Engineer: What surface does the binder cover?

Analyst: A patch of a globin, where helices present aromatic and aliphatic side chains, arginines and a histidine beside a proline-rich loop. The binder is a nanobody.

Engineer: The target sequence is: MTPDQPQQIPFSPSPKQTPYEAIGGAERLRKLVEAFYKRVKADPDLSPIFPEDLTPVMEKQYKFLTQFLGGPSLYTDEYGPPRLRMRHLPFPITPKRAKAWLNCMAQAMDEVGLEGPARDLFFHRLVLTAEHMINAEDDNQPRQ

The starting nanobody is: EVQLVESGGGLVQAGGSLRLSCVASGIIISNHELAWYRQPPGNERDWVATIFLDMPSYADSVKGRFTVSRDNAKNTLYLQMNSLEPEDTATYYCWDDNKQIWGQGTLVTVSS

Analyst: Numbering runs sequentially along each chain, without an antibody scheme. Every structure and binding outcome here is computed rather than measured. Each trial edits the working design, meaning the best nanobody so far, and is compared with it.

Engineer: Is Glu33 to Pro, in CDR1, an improvement or a regression?

Analyst: A large predicted regression. Glu33 hydrogen-bonds to the backbone of target Arg83 and Leu84. Proline has no carboxylate to accept such bonds and restricts the binder's own backbone, either of which could explain why the variant finds no reliable placement. Glu33 stays.

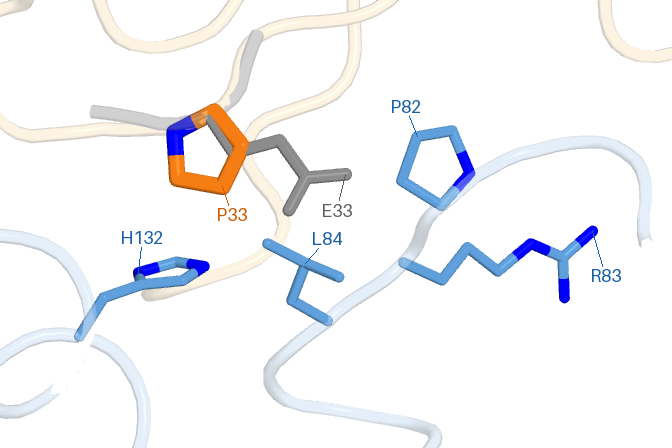
Glu33 to Pro, overlaid on the earlier pose, with the old side chain gray, the new one orange and target Pro82, Arg83, Leu84 and His132 blue. Each close-up shows one of several predicted models, with close polar atoms joined by dashes; the text counts only contacts that most of the models share.

Engineer: What verdict would you give Leu53 to Phe, in CDR2?

Analyst: Favourable; predicted binding goes up. Both side chains lie against target Phe68, Arg125 and Leu128, but the larger ring probably fills that space better. Binder Asn31 also gains a hydrogen bond to target His132, although some packing elsewhere is lost. Phe53 joins the working design.

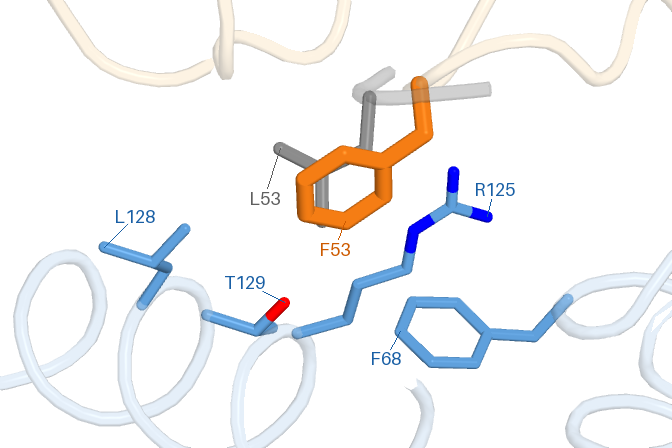
Leu53 to Phe beside target Phe68, Arg125 and Leu128.

Engineer: How would you describe the impact of Thr50 to Lys in CDR2 with Asp97 to His in CDR3?

Analyst: Strongly negative, as modelled, with no convincing complex, so neither is kept. Asp97 hydrogen-bonds to the backbone of target Leu84, Arg85 and Met86, which histidine is unlikely to reproduce. Thr50 only grazes target Pro81 and Pro82, where a long, charged lysine may fit poorly. Either edit could be responsible.

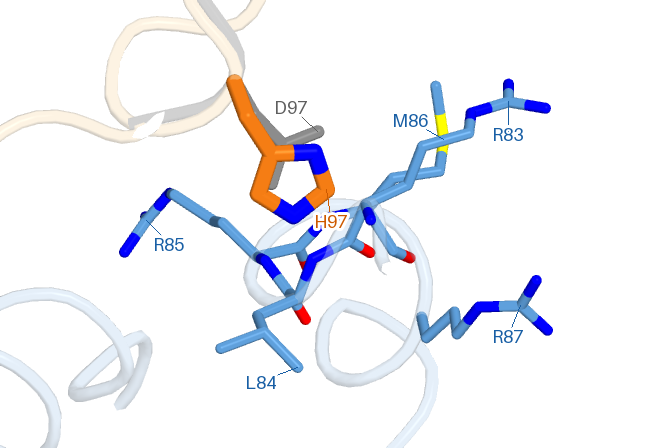
Asp97 to His, overlaid on the earlier pose, beside target Arg83 through Arg87.

Engineer: With Phe52 to Leu and Ser57 to Gly, both in CDR2, is binding going to be worse?

Analyst: No, it is predicted to be better. Leu52 retains target Phe64 and Phe68 while releasing Leu84 and Thr129. Gly57 merely brushes target Thr76, where serine rested, and the backbone of binder Pro56 gains a hydrogen bond to target Gln67. Smaller residues may let the loop settle, though neither edit can be credited alone. Both carry forward.

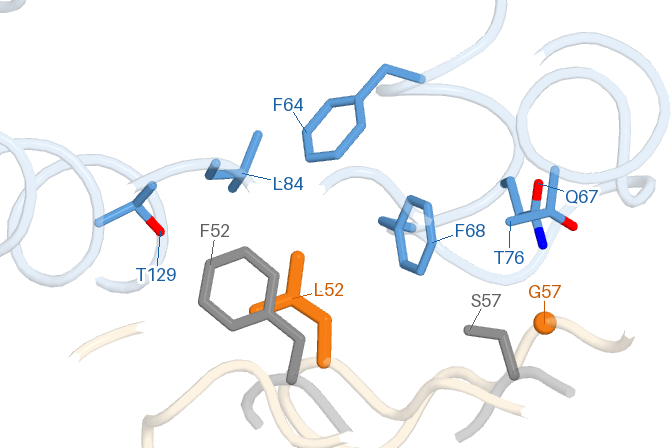
Phe52 to Leu and Ser57 to Gly near target Phe64, Gln67, Phe68 and Thr76.

Engineer: Suppose we change Phe53 to Asp and, in CDR3, Asn98 to Thr. Is that an upgrade?

Analyst: No, a steep predicted downgrade, without a trustworthy pose. Phe53 leans on target Arg125 and Leu128. Aspartate might pair with the arginine, but offers the leucine little. Threonine may also miss Asn98's hydrogen bond to target His132. Both edits are dropped.

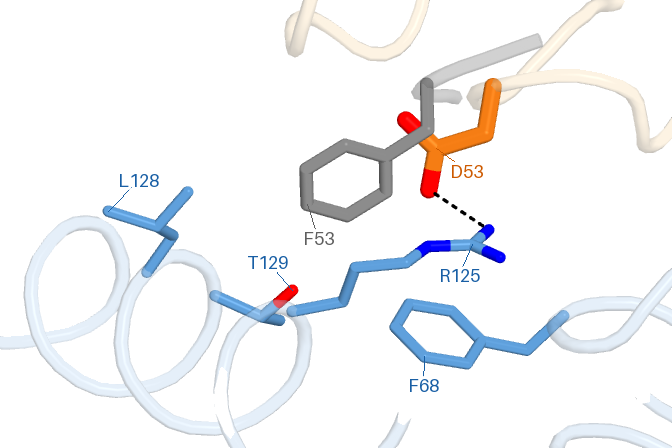
Phe53 to Asp with target Phe68, Arg125 and Leu128.

Engineer: Does binding rise after Asn31 to Thr, in CDR1, with Leu52 to Phe?

Analyst: No, predicted binding falls sharply, and neither is kept. Thr31 touches target Leu128 in place of the hydrogen bond to His132, while Phe52 regains target Leu84 and Thr129 but leaves Phe64. The pose shifts, and binder Glu33 loses its bond to the target's Arg83 backbone, which may account for part of the cost.

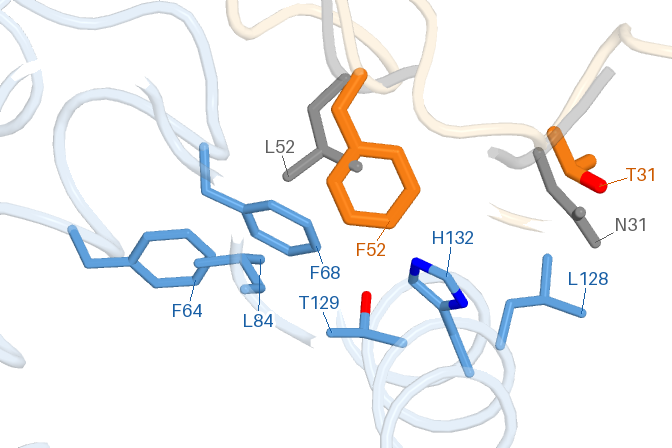
Leu52 to Phe and Asn31 to Thr among target Phe64, Phe68, Leu128 and His132.

Engineer: Is Met55 to Phe, in CDR2, an improvement or a regression?

Analyst: Neither; it is predicted to perform on par. The ring meets the same target residues as methionine: Pro19, Phe68, Leu69 and Gly70. One hydrophobic group apparently substitutes for another, and the working design keeps Met55.

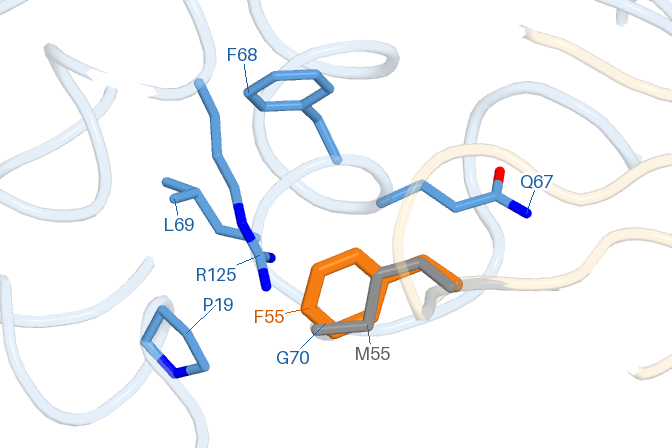
Met55 to Phe beside target Pro19, Phe68, Leu69 and Gly70.

Engineer: And your verdict on Met55 to Phe with Gln100 to Gly, in CDR3?

Analyst: Neutral; computed binding is flat. Phe55 again matches methionine's contacts. Glycine gives up nearly all of Gln100's contact with target Arg85, Met86 and Leu89, while binder Asp97 picks up contact with Met86. The glutamine seems dispensable, but neither edit is adopted.

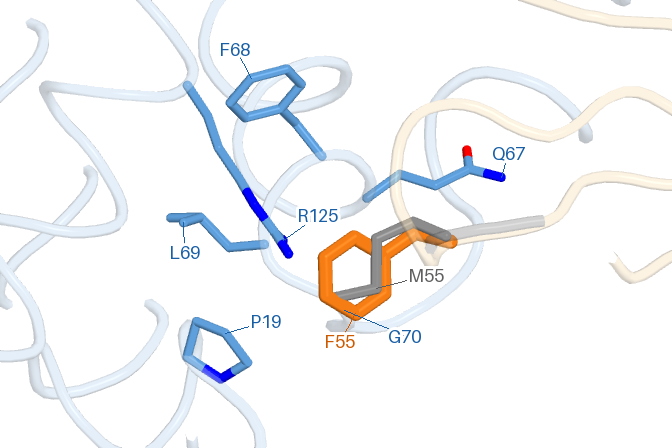
Met55 to Phe with target Pro19 and Gln67 through Gly70.

Engineer: What is the impact of Asn31 to Tyr?

Analyst: Negative, most likely, going by the prediction. Tyrosine rests on target Leu128 but forfeits the hydrogen bond to His132. A small polar group appears to suit this spot better than a bulky ring, so Asn31 stays.

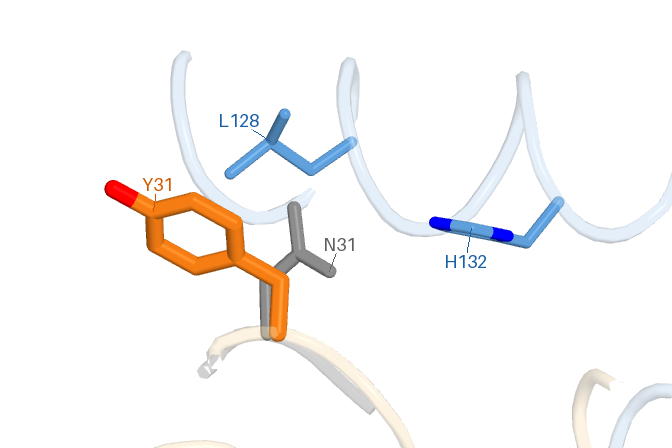
Asn31 to Tyr beside target Leu128 and His132.

Engineer: Is the Asn98 to Asp variant going to bind worse?

Analyst: No, about equally in the model. The similarly shaped aspartate keeps the hydrogen bond to target His132 and adds one from its backbone to target Arg85. However, binder Asn31 loses His132 and binder Phe53 loses target Leu128. These changes may cancel, and Asn98 remains.

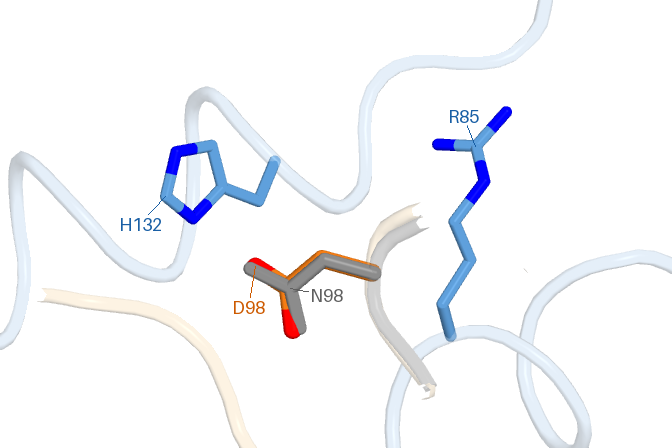
Asn98 to Asp beside target Arg85 and His132.

Engineer: Would Phe53 to Ser be an upgrade?

Analyst: No, a large predicted downgrade. Serine hydrogen-bonds to target Arg125 but gives up the ring's packing against that residue and Leu128. Elsewhere, binder Trp95 and Asp97 lose contacts with target Met86. Since this edit stands alone, it suggests that position 53 needs nonpolar bulk more than a hydrogen bond. Phe53 stays.

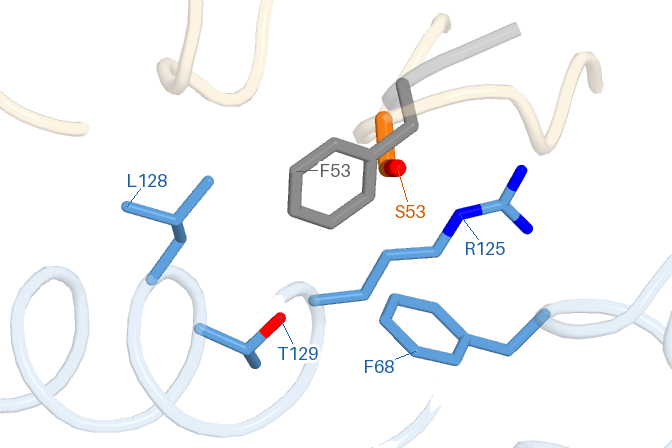
Phe53 to Ser near target Phe68, Arg125 and Leu128.

Engineer: Does binding rise after Met55 to Phe with its CDR2 neighbour, Pro56 to Leu?

Analyst: Yes, predicted binding rises. Phe55 keeps target Phe68 but exchanges Pro19, Leu69 and Gly70 for Phe64, Gln67, Tyr75, Thr76 and Pro82. Leu56 preserves the backbone hydrogen bond to Gln67, though binder Asn98 loses its bond to target His132. Phe55 alone is neutral, so replacing the rigid proline plausibly lets the ring reach this aromatic pocket. Both enter the working design.

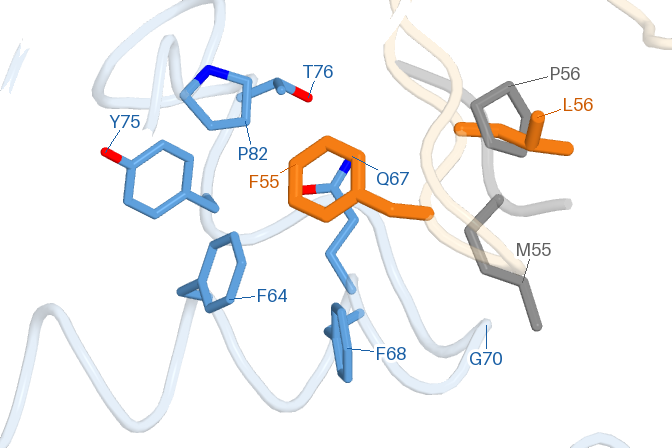
Met55 to Phe and Pro56 to Leu among target Phe64, Gln67, Phe68, Tyr75 and Pro82.

Engineer: Is Asn31 to Ser with Phe53 to Ser an improvement or a regression?

Analyst: A predicted regression, so both are left behind. Ser31 preserves asparagine's contact with target Leu128 and its hydrogen bond to His132. Ser53 bonds to target Arg125 but loses Phe68 and Leu128, making it the likelier cause, as its earlier trial also suggests.

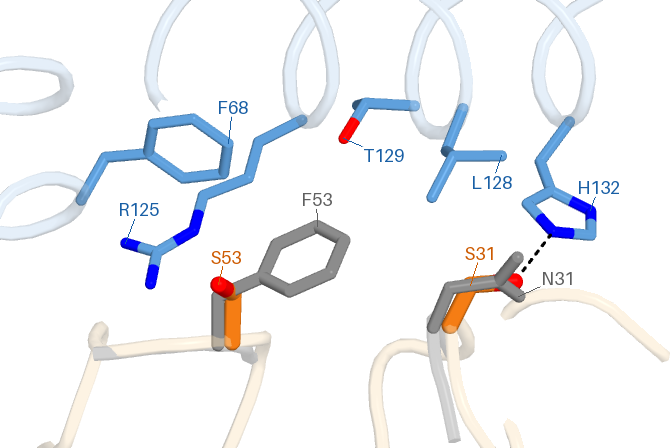
Phe53 to Ser and Asn31 to Ser near target Phe68, Arg125, Leu128 and His132.

Engineer: What verdict would you give Phe55 to Ile with Gln100 to Glu?

Analyst: Unfavourable; modelled binding goes down. Isoleucine still meets target Phe64, Gln67 and Phe68, but no longer Tyr75, Thr76 or Pro82. Glu100 trades target Met86 for a salt bridge with Arg85. A partly emptied pocket may outweigh that charge pair, though the effects cannot be separated. Neither carries forward.

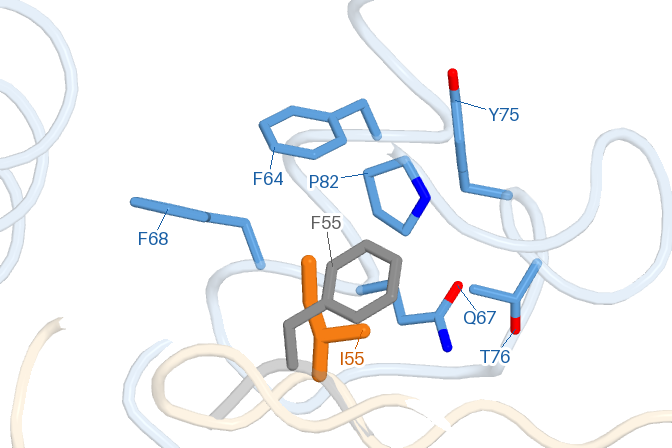
Phe55 to Ile among target Phe64, Phe68, Tyr75 and Pro82.

Engineer: How would you describe the impact of Glu33 to Asp with Phe55 to Gln?

Analyst: Severely negative in the prediction, with no dependable arrangement of the chains. Aspartate keeps the charge but may be too short to reach the backbone of target Arg83 and Leu84. Glutamine offers a polar amide to the aromatic pocket. Either could do the damage, and both are discarded.

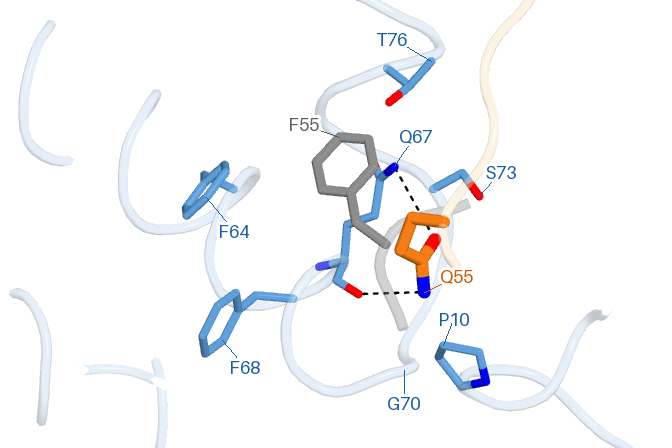
Phe55 to Gln with target Phe64, Gln67, Phe68 and Thr76.

Engineer: Is the Glu33 to Thr variant going to bind worse?

Analyst: Yes, it is expected to bind far worse, and it cannot be placed with confidence. Glu33 lies along target Pro82 and Arg83 while bonding to the backbone there. Short, uncharged threonine probably cannot do that job, so glutamate stays.

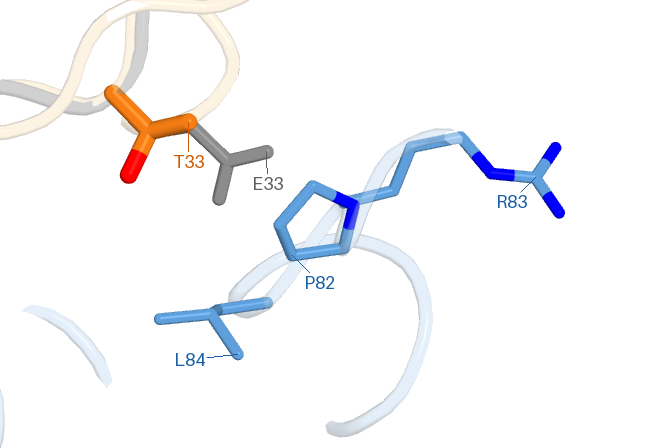
Glu33 to Thr, overlaid on the earlier pose, beside target Pro82, Arg83 and Leu84.

Engineer: Which design comes out best overall?

Analyst: The one carrying Phe52 to Leu, Leu53 to Phe, Met55 to Phe, Pro56 to Leu and Ser57 to Gly, all in CDR2. Its interface is confidently modelled, and it is predicted to bind far better than the start. Its sequence is: EVQLVESGGGLVQAGGSLRLSCVASGIIISNHELAWYRQPPGNERDWVATILFDFLGYADSVKGRFTVSRDNAKNTLYLQMNSLEPEDTATYYCWDDNKQIWGQGTLVTVSS

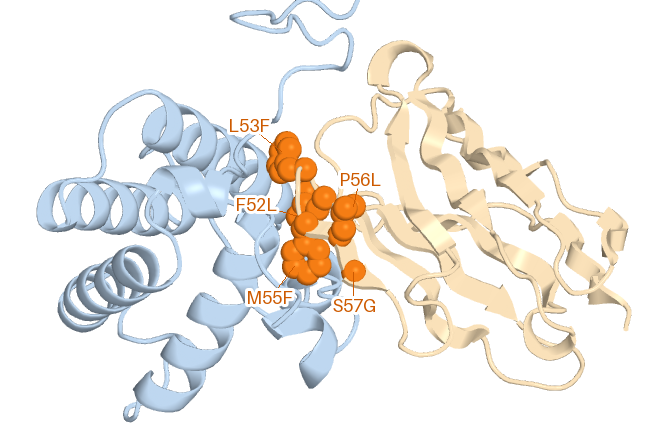
The final complex, with the target pale blue, the binder pale orange and side chains that differ from the start as orange spheres.

Engineer: So what does this target want from a binder?

Analyst: The predictions favour acidic side chains against the target backbone from Arg83 to Met86, supplied by binder Glu33 and Asp97. Every variant replacing either fares far worse, though only position 33 is tested alone.

They also favour aromatic rings in CDR2: Phe53 against target Phe68, Arg125 and Leu128, and Phe55 in the pocket lined by target Phe64, Phe68, Tyr75 and Pro82, which it reaches alongside binder Leu56. The smaller Leu52 and Gly57 help as a pair.

Around that core, a small polar residue such as binder Asn31 suits target His132, while binder positions 98 and 100 tolerate some change. Binder Trp47 covers target Thr76, Gly80 and Pro81, and binder Asp54 and Lys63 form salt bridges with target Arg125 and Asp77, respectively, although no edit tests their worth.

The predictions argue against shortening Glu33, putting tyrosine at 31, or making 53 small and polar, and they caution, from paired edits, against giving up the ring at 55. On this surface, a new hydrogen bond or salt bridge does not appear to repay lost aromatic packing.